The target, an NTE family protein from Bacillota: MSRPKIGLALSSGAARGLAHIGVLKVLEQEGIPVDFIAGSSMGSIIGVLYANGLNLDLCEQLAIRLKRKHWLDLTVPRRGFVIGDKVKELIGLLTHHKRLEELRIPTAVIATDLIAGERVVFTSGPIDEAVRASISIPGIFEPVRIGDRLLVDGGVIDRVPISVVREMGADFVIAVDVIPRISRVQVVNIFDVIAQTLGIMERELSNGQIRSADFVIHPDVSDISPTAFTRVEECIRRGEDEARAQVRQLKELIQNWQGESVNEFQNAE

The starting binder, a 113-residue nanobody: QVQLVESGGGLVQPGRSLRLSCAASGYTDRIYVAAWYRQAPGKQRELVASIFDDGETKYADSVKGRFTISRDNGKNTVYLQMNSLKPEDTAVYYCNVGLVNYWGQGTQVTVSS

This is the structural model for those sequences.
């Protein structure tokens, strides 16, 4: 029997989303194939880097060494505090100015249309443009205008894009969720307030959606602030630890997968 | 279109030195990171050394103090100076610039008495 097509849904989470690197390192080390990827916000960054085939150990070393000056370009606030040109440039360089359709693994990037109130799913076009839109946290980053759309962070409407990888053709969906149920961090400044508020709203909107995944990896980052871009190594280690603890069970579920099943119809008679 | 060409390998006696070069033609963007990897027969490719745009370097434990990674600002060239070579360093060496998702031909380093 052929193996299932594996979809990977990477959650939003700001700095906590750096744990995705650690999870992916374990999946790669253990030979877990990934056929489709969808990501929101930080999940979109890590998703496109992985789909581009970049060495994860080197990506980790780069992430640990990135300083605020490499990605943070502040402005006089109008629609946000951060312009986002520096992070867009960095993503462009790290993805070699590719388009989404050129990635080794089909990858979707999620954003939110602020005007229409609708999910936007990028499956083609410049990677840096799609990701820049996906990471535009309301109140922190300036929104991104693309045509008639004004785009903000994908976590607003679809923080763990499980349904997207299903629609792409995944038979088995691995969700990586880095938003904790309980946050044990201090809220010190307005960025913390905004990030924590959005995290709460995103979690409440997705409570039932997580159950639609075939497997959930949920790193414990409850004591790491979503704005703590100084705790990269710890976030990545937390992702590694959780994935390593669950990978045997994951492998067994994939190995025992029996194709698209009509057993539920048969059993529900 | 980026092309990676590794050179400078060879057969050397233990304790000798080699200097590897990597030319990254067609790379026009800012290089945030460059690295050297090696792959011994039957083993997985491993990260040996990396150098970042601020000049900071990192090394695998097995080569610390013996290998030095550097780069030439004007030529898109990355170097690996390998001193005090050991038989365990025998491998095909590959470079990577800008986290490209492919590999060049590599250059063979053989350390043998």
């Amino acid at each position: 029997m052929s193996r299932p097509k594996i979809g990977l849904a990477l959650s939003s989470g700001a700095a906590r989303g750096l744990a995705h690197i650690g999870v992916l390192k374990v999946l790669e080390q253990e030979g877990i194939p990934v056929d489709f990827i969808a990501g929101s916000s930080m999940g979109s960054i890590i998703g496109v880097l992985y789909a581009n085939g970049l060495n994860l150990d080197l990506c980790e070393q780069l992430a640990i060494r990135l300083k605020r000056k490499h990605w943070l370009d502040l402005t006089v606030p109008r629609r946000g505090f951060v312009i986002g040109d520096k992070v867009k440039e960095l993503i462009g360089l790290l993805t070699h100015h590719k388009r989404l359709e050129e990635l080794r693994i089909p990858t979707a990037v999620i954003a939110t249309d602020l005007i229409a109130g609708e999910r936007v799913v990028f499956t083609s076009g410049p990677i840096d443009e799609a990701v820049r839109a996906s990471i535009s946290i309301p109140g922190i980053f300036e929104p991104v205008r693309i045509g008639d759309r004004l785009l903000v962070d994908g976590g607003v409407i679809d923080r763990v894009p499980i349904s997207v990888v299903r629609e792409m053709g995944a038979d088995f969906v691995i969700a990586v969720d880095v938003i904790p149920r309980i946050s044990r961090v201090q809220v010190v400044n307005i960025f913390d307030v905004i990030a924590q508020t959005l995290g709460i709203m995103e979690r409440e909107l997705s409570n039932g959606q997580i159950r639609s995944a075939d497997f959930v990896i949920h790193p414990d980052v409850s004591d790491i602030s979503p704005t703590a871009f100084t705790r990269v190594e710890e976030c990545i280690r937390r992702g590694e630890d959780e994935a390593r603890a669950q990978v045997r069970q994951l492998k067994e579920l994939i190995q025992n997968w029996q194709g698209e099943s009509v057993n539920e119809f048969q059993n529900a008679e | 279109q980026v092309q990676l060409v590794e050179s400078g390998g060879g057969l050397v006696q233990p304790g000798r030195s080699l200097r590897l070069s990597c030319a990254a033609s067609g790379y026009t963007d800012r290089i945030y990171v460059a690295a050297w990897y090696r792959q011994a027969p039957g083993k997985q490719r491993e990260l040996v050394a990396s150098i970042f745009d601020d000049g900071e370097t990192k090394y695998a434990d097995s080569v610390k103090g013996r290998f030095t990674i550097s780069r030439d600002n004007g030529k898109n060239t990355v170097y690996l100076q390998m001193n005090s070579l050991k038989p365990e360093d025998t491998a095909v060496y590959y470079c990577n610039v800008g986290l490209v998702n492919y590999w060049g031909q590599g250059t063979q380093v053989t350390v043998s008495s």

The site combined helical leucines (L58, L62, L90, L93) with polar residues such as N55, Q61, R65 and H96. The nanobody set CDR1 against the leucines, CDR2 against R65 and CDR3 along H96. Numbering is sequential along each chain, with no antibody scheme.

Every structure and every effect on binding here was computed, not measured. Each variant was compared with its parent, the best design up to that point.

The variant with F to Y at position 52, in CDR2, behaved in the model as a compromised binder. The parent's F52 lay against the target's Q61, L62 and R65. The variant had no reliable pose, so a poor fit for the added hydroxyl is only a guess.

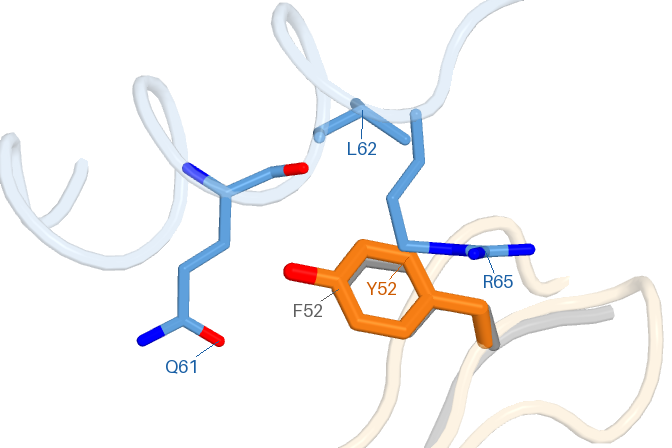
F to Y at position 52, overlaid on the parent's pose near Q61, L62 and R65, with the old side chain gray, the new one orange and target residues blue. Only one of the repeated predictions is pictured each time, with dashes for its possible hydrogen bonds; only those that persist from model to model count as bonds in the text.

Changing K to Y at position 58, also in CDR2, raised predicted binding. The lysine had touched the target's Q61, whereas the tyrosine rested on R65, perhaps because a ring offers arginine a flat surface without repelling it. The binder's S50 and F52 lost contact with Q61, and its R30 gained a salt bridge to the target's E89. This variant became the parent.

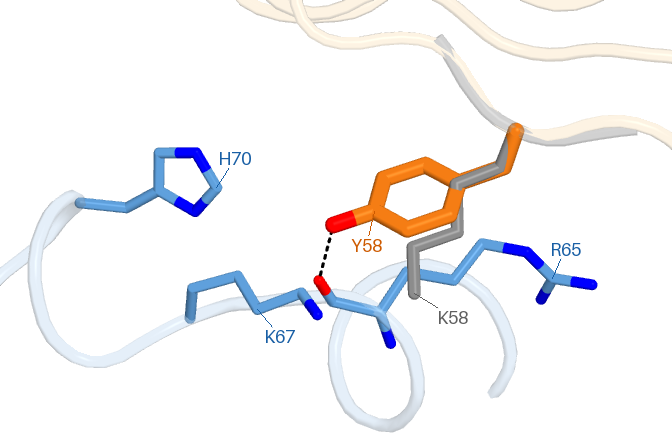
K to Y at position 58, with the old binder overlaid on the new pose near the target's R65, K67 and H70.

Changing that Y to R at position 58 was predicted to leave a poorer binder. No dependable pose emerged, but replacing the ring with a positive charge beside the target's R65 could well be unfavorable.

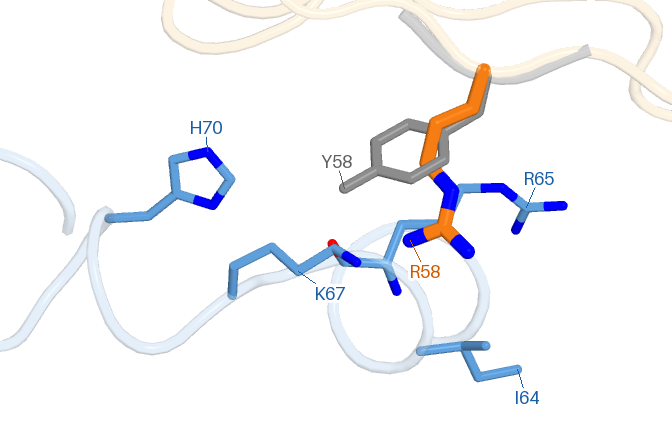
Y to R at position 58, overlaid on the parent's pose near the target's I64, R65, K67 and H70.

In the model, F to W at position 52 left the nanobody far worse at binding. F52 had been sitting on the target's L62 and R65, and the variant could not be placed with confidence. The larger double ring may not have had room.

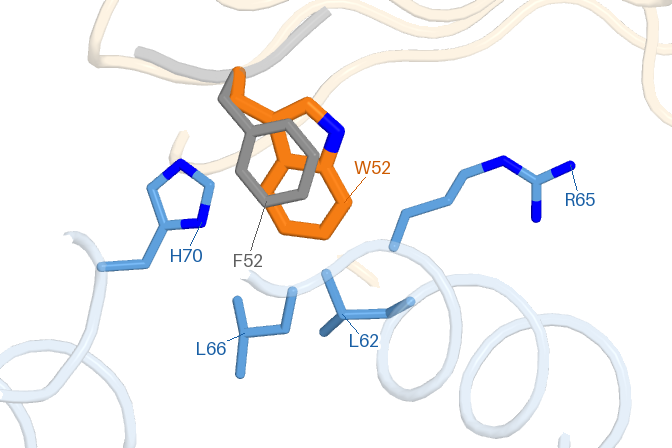
F to W at position 52, overlaid on the parent's pose near the target's L62, R65, L66 and H70.

With Y to F at position 32, in CDR1, the predicted hold tightened. The tyrosine had contacted the target's L62, L66, L90 and L93; the phenylalanine kept the first three and traded L93 for H70. Removing a hydroxyl plausibly suited such oily surroundings. The binder's Y58 also gained a hydrogen bond to R65, while its G98 lost a backbone hydrogen bond to H96. The change was carried forward.

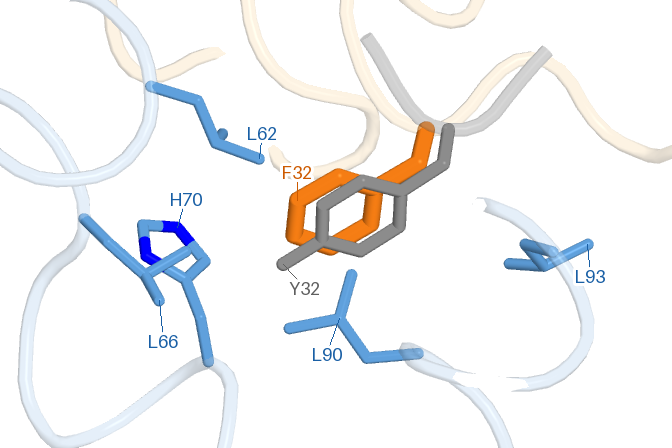
Y to F at position 32, among the target's L62, L66, H70, L90 and L93.

For F to Y at position 52 on this new parent, binding was expected to be weaker. F52 now reached the target's L62, R65, L66 and H70, and tyrosine kept all but L66. The binder's N101 also lost its hydrogen bond to the backbone of G53. A polar tip seemed to sit less well near the leucines.

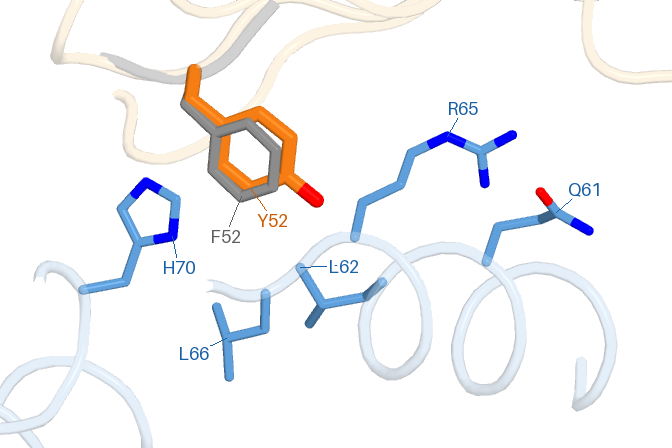
F to Y at position 52, beside the target's Q61, L62, R65, L66 and H70.

The variant with E to D at position 56, in CDR2, was modelled as equivalent to the parent. The shorter acid no longer packed against the target's K67, and the binder's N101 lost a hydrogen bond to N55. Salt bridges to both K67 and K69 survived, suggesting that charge mattered more than length. The parent kept E56.

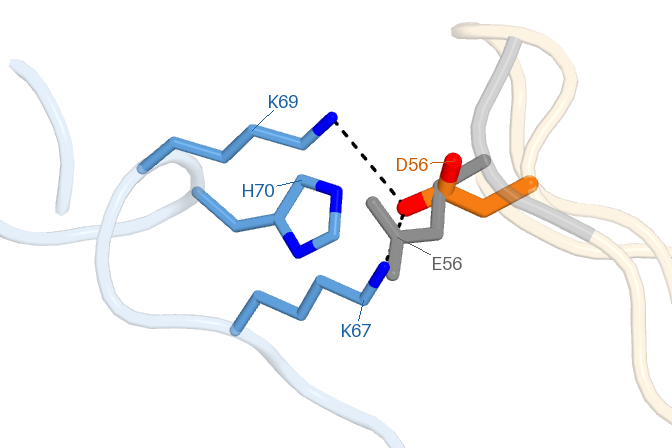
E to D at position 56, near the target's K67, K69 and H70.

Changing F to W at position 32 sharply lowered predicted binding. F32 had nestled among the target's L62, L66, H70 and L90, but tryptophan gave no trustworthy pose. That hollow may hold only a single ring comfortably.

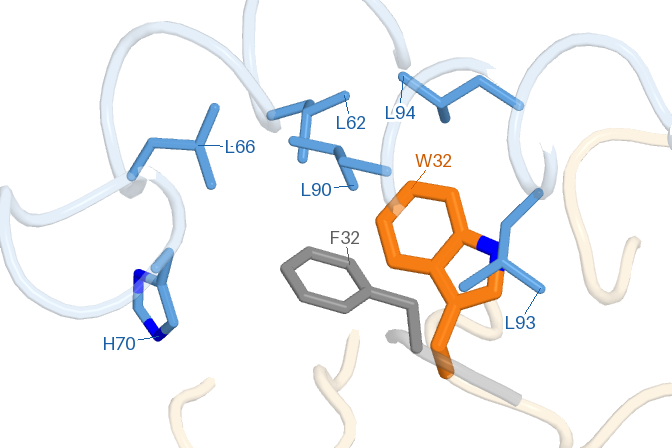
F to W at position 32, with the target's L62, L66, H70, L90, L93 and L94.

Changing N to L at position 96, in CDR3, was predicted to make a poorer binder. The asparagine had only grazed the target's L58. Leucine packed against it, and the binder's Y27 picked up the target's H96, so the contacts did not explain the decline.

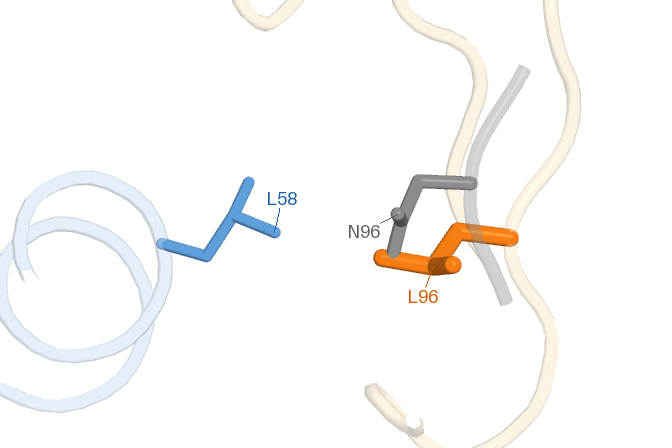
N to L at position 96, next to the target's L58.

In the model, Y to E at position 58 left the nanobody worse at binding. Glutamate still lay against the target's R65 and replaced the tyrosine's hydrogen bond with a salt bridge, but the binder's F52 lost touch with L66. The charge pair apparently did not make up for the ring here.

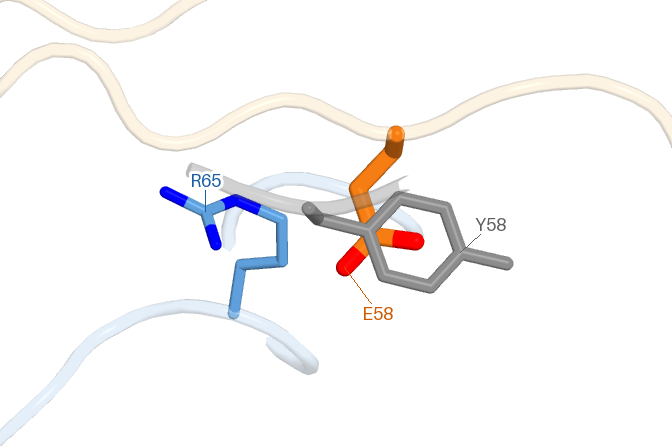
Y to E at position 58, beside the target's R65.

With N to G at position 101, in CDR3, the computed hold was about unchanged. The asparagine had packed against the target's L54 and N55 and hydrogen-bonded to N55 and the backbone of G53. Glycine kept only a backbone-to-backbone bond with G53, while the binder's Y27 gained contact with H96. The side chain seemed dispensable, though the parent retained it.

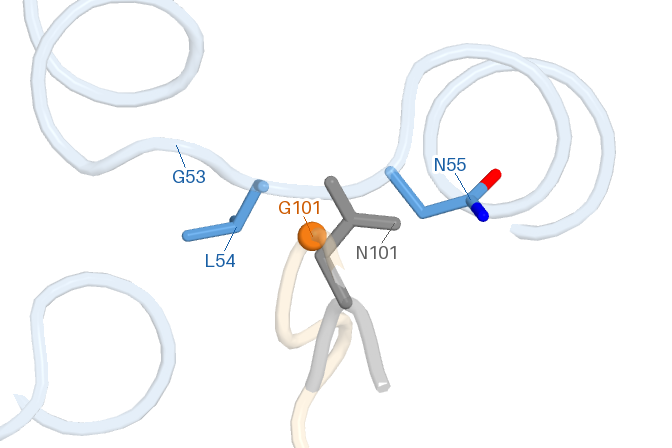
N to G at position 101, along the target's G53, L54 and N55.

For F to D at position 52, binding was expected to be far weaker. Aspartate made no lasting contact where the ring had touched the target's L62, R65, L66 and H70. The binder's F32 lost L66 and H70, and its R30 lost the salt bridge to E89. New contacts with the target's L58, L94 and H96 did not compensate. Even with R65 nearby, this spot appeared to need nonpolar bulk.

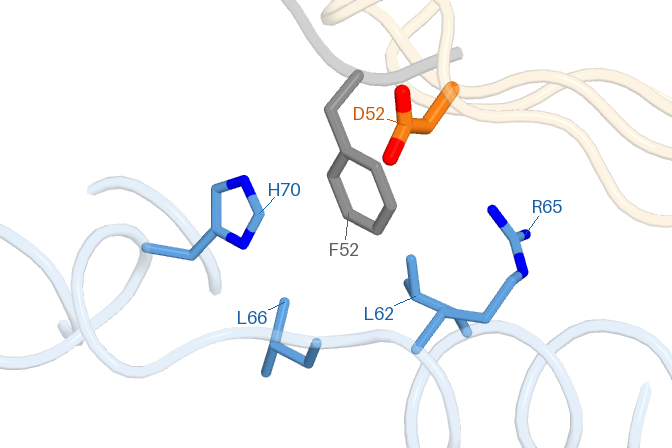
F to D at position 52, with the target's L62, R65, L66 and H70.

The variant with V to W at position 33, in CDR1, behaved in the model as a greatly improved binder. Valine had scarcely reached the target's L62, while tryptophan lay against both Q61 and L62, probably filling unused space. The binder's L99 gave up L62 but gained a backbone-to-backbone hydrogen bond with N55, and its N101 lost the bond to G53. This became the parent.

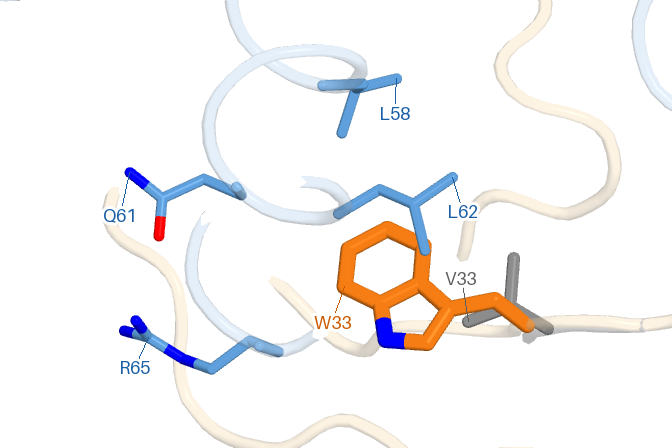
V to W at position 33, against the target's L58, Q61, L62 and R65.

With W33 in place, Y to E at position 58 kept predicted binding about steady. Glutamate again swapped the hydrogen bond to the target's R65 for a salt bridge, but this time no other contacts were lost. The better-packed parent may have depended less on that ring. Y58 stayed.

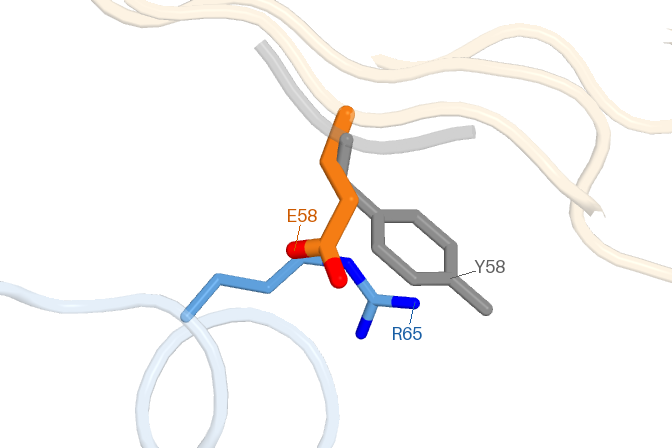
Y to E at position 58 in the W33 parent, beside the target's R65.

Changing F to I at position 52 was predicted to give a poorer binder. Isoleucine kept the target's L62, R65 and H70 but missed L66. The binder's F32 lost H70, its W33 traded Q61 for L58, and its L99 regained L62. Being hydrophobic was apparently not enough without the ring's shape and reach.

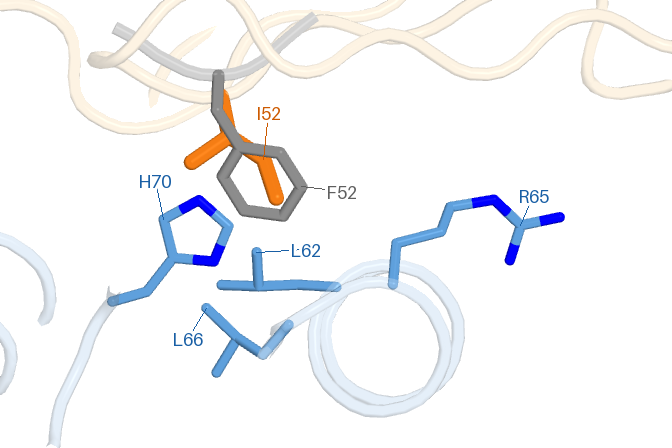
F to I at position 52, near the target's L62, R65, L66 and H70.

The best design overall carried three changes: K to Y at position 58, Y to F at position 32 and V to W at position 33. It had a confidently modelled interface and was predicted to bind far better than the start.

Its sequence: QVQLVESGGGLVQPGRSLRLSCAASGYTDRIFWAAWYRQAPGKQRELVASIFDDGETYYADSVKGRFTISRDNGKNTVYLQMNSLKPEDTAVYYCNVGLVNYWGQGTQVTVSS

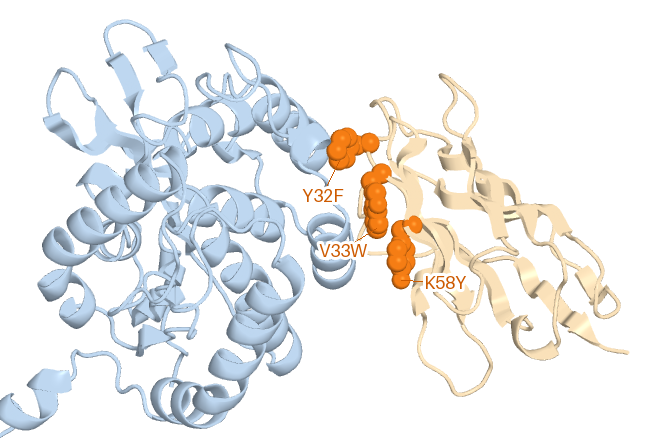
The final complex, with the target pale blue, the binder pale orange and side chains that differ from the start as orange spheres.

For this target, the predictions favor aromatic side chains sized to each spot around its L62. Binder position 32 did best with phenylalanine among L62, L66, L90 and L93, position 33 with tryptophan across Q61 and L62, and position 52 with phenylalanine spanning L62, R65, L66 and H70. Position 58 favored tyrosine against R65, although glutamate matched it once W33 was present.

Around that core, either acid served at position 56 near the target's lysines, and position 101 tolerated glycine. The binder's L99 against the target's leucines and its R30 and D54 salt bridges also featured in the final model, but were never varied. The predictions argue against tryptophan or a hydroxyl at positions 32 and 52, aspartate or isoleucine at 52, positive charge at 58 and leucine at 96.